Refining a minibinder against a Moraxella transcriptional regulator

The surface covered by this binder is a mostly helical patch on a transcriptional regulator from an unclassified Moraxella. Proline, leucine and isoleucine side chains form a nonpolar strip, bordered by serine, threonine and charged residues. The binder is a minibinder of 82 residues whose first two helices lie against the patch.

The target sequence, which may be one domain of the protein: MNNIDALIQHYGSQELLAKALGVTQGAISQWKTGKTTISPTNALKIEKITDGKFKAVDLCPQLIEIEKLKAPSGN

The starting binder: DEEEDEEIEFLIDIFTYVMRVIELLKDKKVNDEKIIKKIKKILESIVKELLEEFEDNEDLRKLIKSMGKFIENELEEIIKKN

Co-folded model of the target and the binder:
């Protein structure tokens, strides 16, 4: 089960997920089929509203450079 | 009014995220200009998305544009110090 399918299951339906995010079901369908990727702002919103159960970087790989900053370093 | 409050809370959350990223760059003393420019592009894409989302709200658009200017100034300062 990919991250989008797991997210849809978490909310119970594409309609409920769409309502929670304030987006259309069409947008969610495009994310599910891979026609579009979830934008950074939507990925961040999902991480917040799920209290971190779904990580923004797992939904939107563009955020990888920011996640690398969070990794332990020697400072 | 309740929807406007939710929009403002969302913008505050995004602004907080942006501030945290810039703080991490400073705390980690990131000195690789290529990495800083990659992160700048990500933050600028967030500003662009917000401007598209709030096409009809000039007051919020001014706040979003101010966030964009803040990002540019802070990242330029970090590059200068490296």
């Amino acid at each position: 089960m990919n991250n989008i399918d797991a997210l849809i299951q978490h909310y119970g339906s594409q309609e409920l997920l769409a309502k929670a995010l304030g987006v259309t079901q069409g947008a969610i369908s495009q994310w599910k089929t891979g026609k579009t990727t979830i934008s950074p702002t939507n990925a961040l919103k999902i991480e917040k509203i799920t209290d971190g159960k779904f990580k923004a970087v797992d939904l939107c790989p563009q955020l990888i450079e920011i996640e690398k900053l969070k990794a332990p370093s020697g400072n | 009014d309740e929807e406007e409050d939710e929009e403002i809370e969302f913008l505050i959350d995004i602004f907080t995220y942006v501030m945290r990223v810039i703080e991490l760059l400073k705390d980690k003393k990131v000195n690789d200009e290529k990495i800083i420019k990659k992160i700048k592009k990500i933050l600028e894409s967030i500003v662009k998305e917000l401007l598209e989302e709030f096409e009809d709200n000039e007051d919020l658009r001014k706040l979003i544009k101010s966030m964009g200017k803040f990002i540019e100034n802070e990242l330029e300062e970090i590059i200068k110090k490296n």

All structures here are modeled, and every statement about binding is a prediction drawn from them, not a measurement.

At the start, binder helix 1 sets F10 against target T41 and K45, while its D13 forms a salt bridge with target K48. Binder I14, Y17 and V21 together cover target L44 and I66. Binder L24 and L25 meet target L69, and binder K28 hydrogen bonds to the nearby target backbone. On helix 2, K38, I39 and I42 face the target around E65 and I66, while I46, E49 and L50 face its stretch from S39 to T41.

Each candidate carries one or more changes to the current lead, the best binder so far, which at first is the starting design.

The first candidate carries D59A, and predicted binding is essentially unchanged. Position 59 lies on binder helix 3, where neither aspartate nor alanine keeps a steady contact with the target. Removing this negative charge appears to matter little, and the starting design remains the lead.

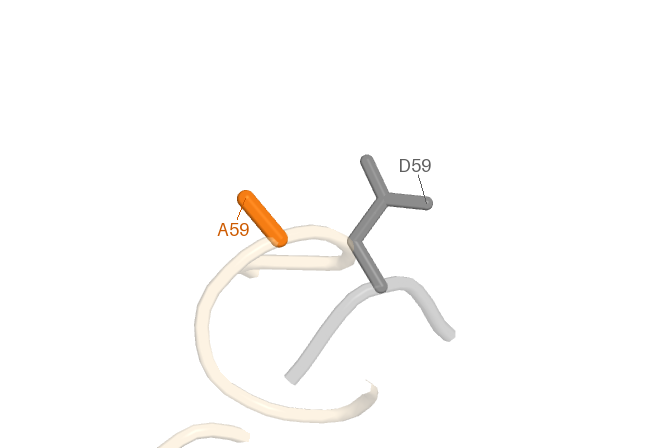
Close-up of D59A, with the old side chain in gray and the new one in orange; target residues, blue in close-ups, are too distant to be drawn here. Here and below, any dashes link polar atoms that lie close in one sampled model; the description keeps to bonds found in a majority of the models.

With I14V, K28L and I46F together, computed binding goes down sharply. On binder helix 1, the shorter V14 only grazes target L44, which isoleucine rests against. Binder L28 touches target L69, but lacks the amino group that lets lysine hydrogen bond to the backbone of target L69 and A71. On helix 2, F46 spreads from target P40 onto T41 and L44, while binder I39 loses target I66. Lost packing, lost hydrogen bonds and crowding by the ring are all plausible causes, and this candidate cannot separate them.

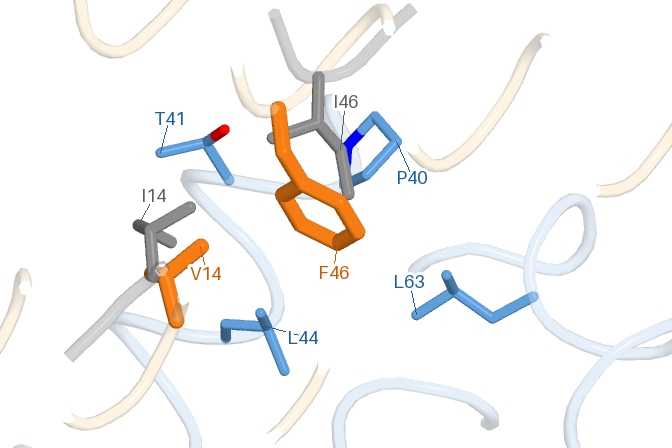
I46F and I14V, shown with target P40, T41, L44 and L63.

E9S is predicted to be harmless. Neither the glutamate nor the serine at this helix 1 position holds a lasting contact with the target, so there seems to be little to lose or gain. The change is not kept.

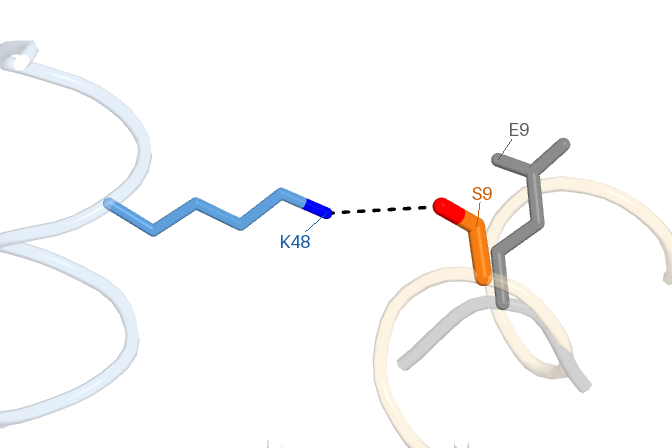
E9S, shown with target K48.

The next candidate carries I42V, and predicted affinity rises. On binder helix 2, isoleucine contacts target I66. Valine keeps that contact and also meets target P40 and Q62, while binder I39 gains a contact with target E65. Valine is branched and nonpolar like isoleucine but one carbon smaller, so the trim may let the helix settle more snugly against the target. This candidate becomes the current lead.

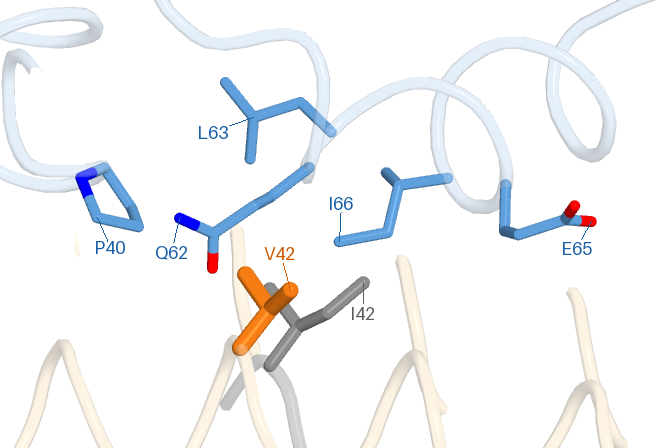
I42V among target P40, Q62, L63, E65 and I66.

E9S is now tried on the lead carrying V42, and predicted binding is about the same. In this background binder E9 forms a salt bridge with target K48, which serine replaces with a hydrogen bond. One polar contact may stand in for the other, or neither may be worth much, as often happens where water competes. The lead keeps E9.

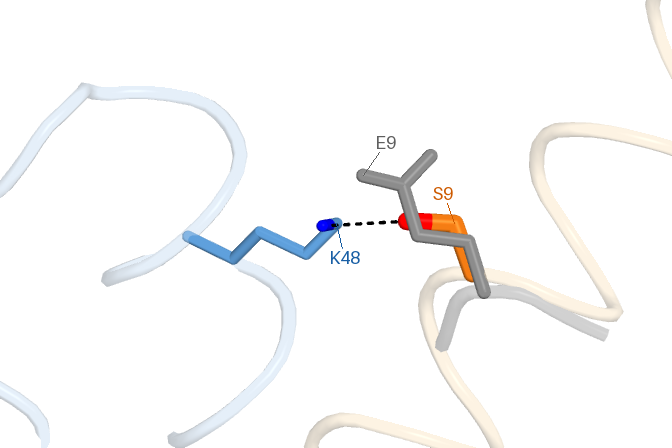
E9S beside target K48.

Combining Y17F, I35T and E49V is predicted to be very harmful. In the lead, binder Y17 on helix 1 lies against target L44 and I66. On helix 2, I35 touches target E65, and E49 hydrogen bonds to target S39 and T41. The candidate cannot be placed reliably on the target, so its contacts are unknown. Valine cannot make the side-chain hydrogen bonds of glutamate, which is one possible cause, but the missing tyrosine hydroxyl or the more polar threonine could also contribute.

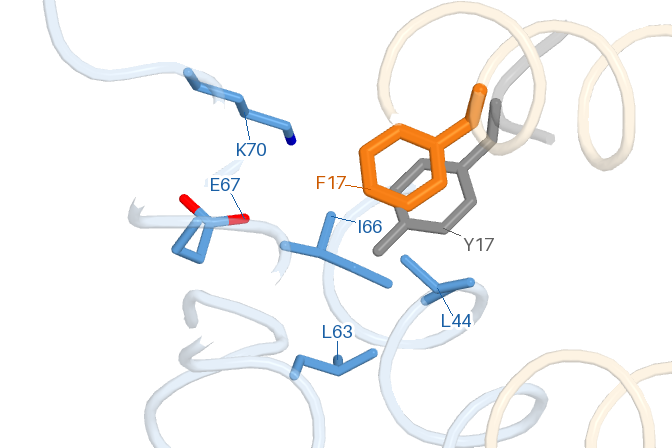
Y17F, with the candidate overlaid on the earlier design's pose, near target L44, L63, I66, E67 and K70.

When V30Y, K38V and E49H are made together, predicted affinity falls. In a binder loop, Y30 makes fuller contact with target L69 than valine does, and on helix 2, V38 still touches target E65. Binder H49 rests against target S39 and T41 without the hydrogen bonds that glutamate makes. A new salt bridge from binder E53 to target K45 does not make up the difference. The lost bonds are a reasonable suspect, though so is removing a positive charge beside target E65.

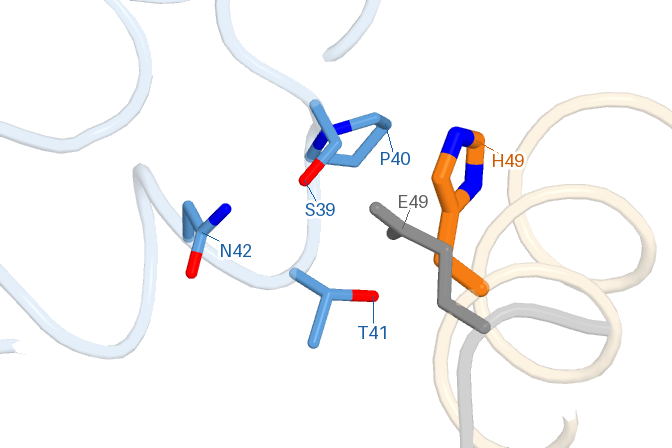
E49H, shown with target S39, P40, T41 and N42.

Y17W leaves predicted binding effectively unchanged. Tryptophan preserves this helix 1 position's contacts with target L44 and I66, and extends to target L63. The site seems to accept either aromatic ring, but an added contact does not automatically bring a gain. The lead retains tyrosine.

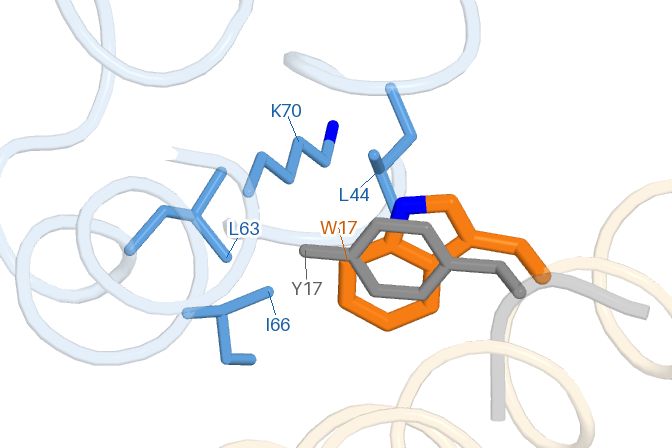
Y17W next to target L44, L63, I66 and K70.

Computed binding goes down with L24F. Leucine and phenylalanine both lie against target L69 and K70 from binder helix 1, so the contacts alone do not explain the drop. The broad, flat ring may fit this spot less comfortably than a branched side chain.

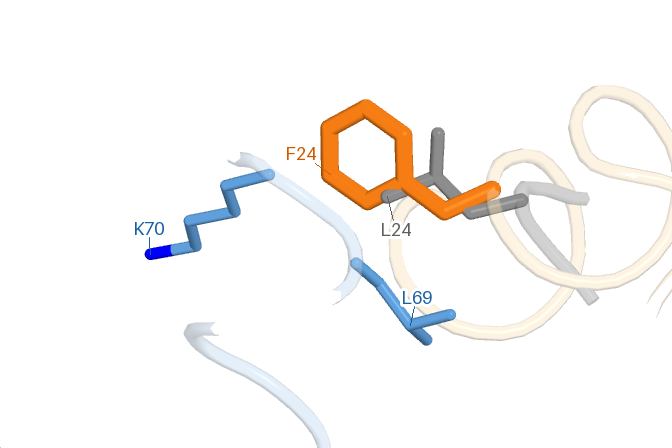
L24F beside target L69 and K70.

For the candidate with D1S, L75Y and K81A, predicted binding is improved. Position 1 is at the binder's amino terminus and the other two are on helix 3. None has a steady target contact before or after, so the contacts offer no explanation. An indirect effect on the binder's fold is possible, and no single change can take the credit. All three join I42V in the current lead.

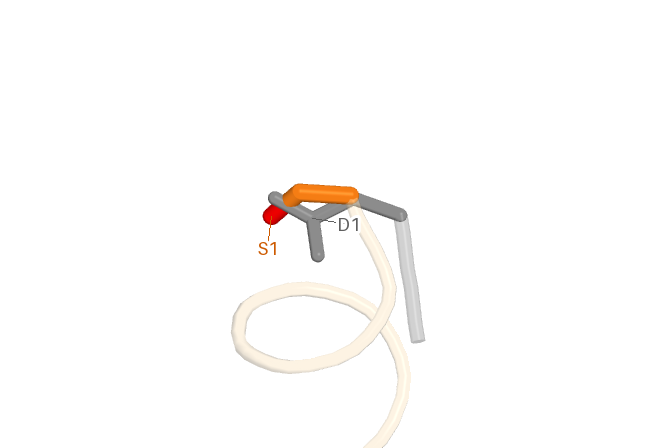
D1S, with no target residue near enough to be drawn.

K26I, I35K and L60M together are predicted to be harmless. Binder positions 26 on helix 1 and 60 on helix 3 stay out of steady contact with the target. On helix 2, K35 leans on target E65, which isoleucine only brushes, and binder E9 picks up a salt bridge with target K48. These pairings of opposite charges look attractive but bring no net gain, and the lead stays as it is.

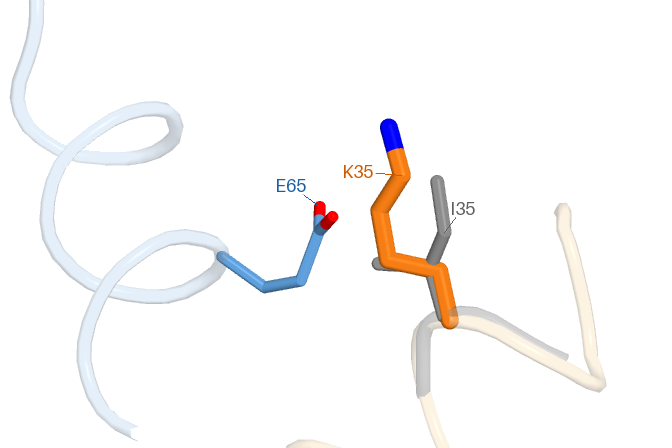
I35K, shown with target E65.

With K28R, I35L and I39F, predicted affinity falls steeply. Binder R28 keeps the hydrogen bonds to the backbone of target L69 and A71 and adds one to that of K70, while binder L35 sits more fully against target E65. Binder F39 meets target E65, I66 and L69, just as isoleucine does. The visible loss is next door on helix 2, where V42 parts from target Q62. The bulkier ring may be propping the helix away, although any of the three changes could be involved.

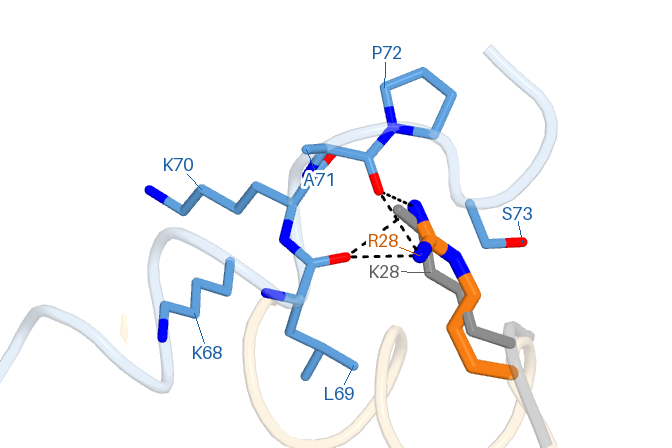
K28R alongside target K68, L69, K70, A71, P72 and S73.

I39F is then made alone, and predicted binding is greatly reduced. Binder I39 nestles among target E65, I66 and L69 in the lead, whereas the phenylalanine version yields no dependable bound arrangement. This change is therefore enough to do serious damage, probably because the ring is too large for the space. It could account for the preceding result, though that does not show K28R or I35L to be harmless.

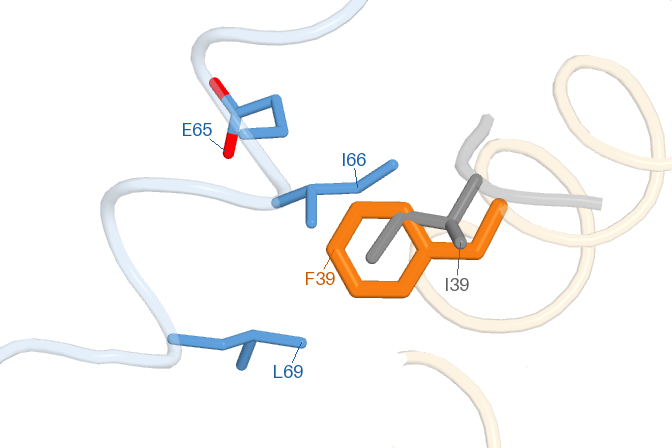
I39F, shown with target E65, I66 and L69.

The combination of F10Y, L24A and I35L is predicted to be harmful. On binder helix 1, Y10 keeps target K45 but loses T41, and the small A24 keeps target L69 but loses K70. Binder L35 makes fuller contact with target E65. Elsewhere, binder I14, I39 and V42 lose touch with target L44, E65 and Q62, respectively. The pattern suggests a looser fit along both helices, which cannot be assigned to one change.

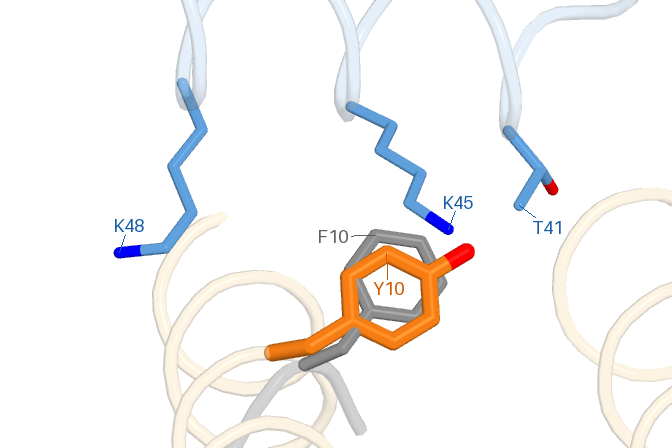
F10Y near target T41, K45 and K48.

I39V, I46L and E49Q come next, and computed binding goes down by a wide margin. All three lie on binder helix 2. V39 only skims target E65, I66 and L69, while L46 reaches beyond target P40 to T41 and L44. Binder Q49 touches target S39 and P40 but gives up the hydrogen bonds to S39 and T41, and binder V42 loses target P40 and Q62. The individual effects are unresolved, but the result fits the idea that position 39 needs a closely matched size and position 49 benefits from a carboxylate.

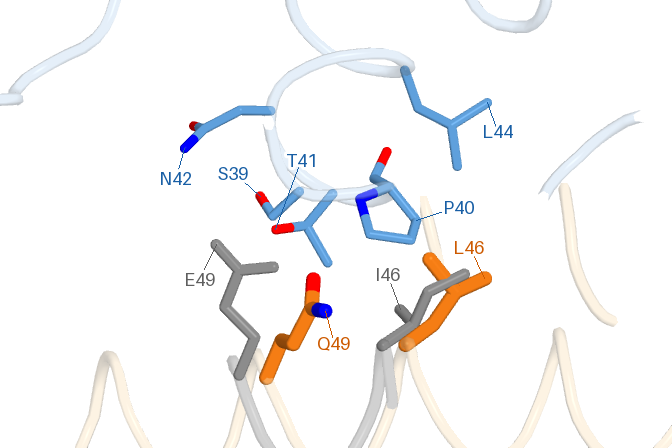
E49Q and I46L, shown with target S39, P40, T41, N42 and L44.

After I46V, predicted affinity holds about level. Binder I46 rests on target P40, whereas valine makes only glancing contact with target P40, T41 and L44. Binder V42 also loses target I66. Despite the lighter packing, this part of helix 2 seems to tolerate a smaller branched residue. The lead keeps isoleucine.

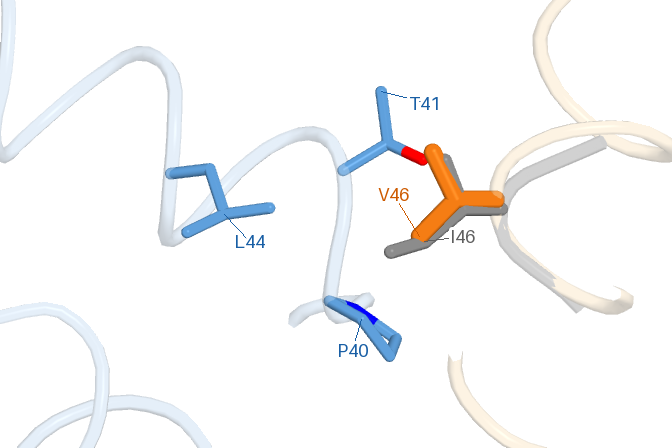
I46V beside target P40, T41 and L44.

A candidate with D13N, L25F and L50A shows strongly reduced predicted binding. On binder helix 1, the neutral N13 loses the salt bridge to target K48 and hardly reaches that residue, while F25 stays against target L69. On helix 2, A50 no longer holds the contact that leucine makes with target T41. Binder I14 and L24 also lose target L44 and K70, respectively. Removing both a charge pair and nonpolar packing could explain the drop, though the new ring may share the blame.

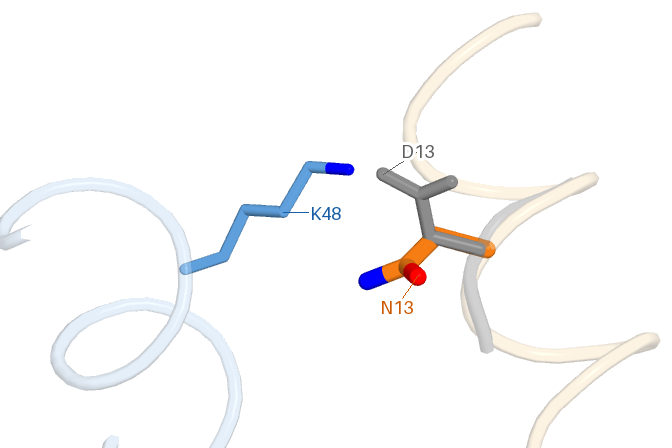
D13N, shown with target K48.

The best design overall carries D1S, I42V, L75Y and K81A. Its predicted binding is much improved over the start, and its interface is modeled with confidence.

The final binder: SEEEDEEIEFLIDIFTYVMRVIELLKDKKVNDEKIIKKIKKVLESIVKELLEEFEDNEDLRKLIKSMGKFIENEYEEIIKAN

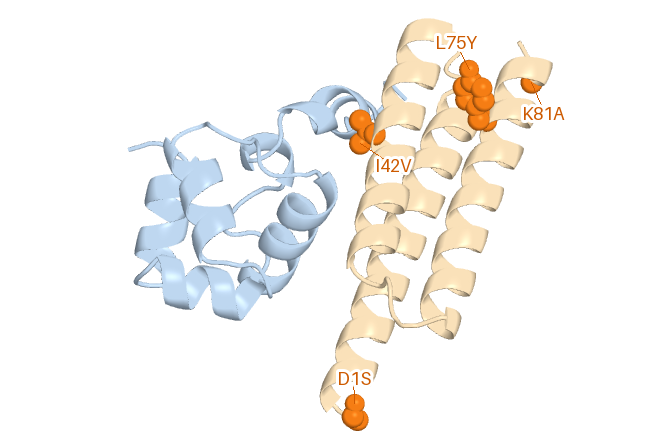
The whole final complex, with the target in pale blue, the binder in pale orange and the side chains that differ from the start as orange spheres.

For this target, the predictions favor closely fitted nonpolar side chains over its P40, L44, I66 and L69. The clearest evidence comes from single changes in the binder: valine is preferred to isoleucine at 42, isoleucine is strongly preferred to phenylalanine at 39, and leucine is preferred to phenylalanine at 24. Position 17 accepts tyrosine or tryptophan, and position 46 isoleucine or valine. Binder F10, I14, V21, L25 and L50 complete the nonpolar face, although none is tested alone.

Around that face, the predictions favor keeping binder E49 to hydrogen bond with target S39 and T41, binder D13 to pair with target K48, and binder K28 to reach the target backbone at L69 and A71. These preferences are less certain because they rest on combined changes, as does the benefit of binder S1, Y75 and A81 outside the interface. The models argue against phenylalanine at 24 or 39 and against combinations that strip away those polar contacts, even when new contacts appear elsewhere.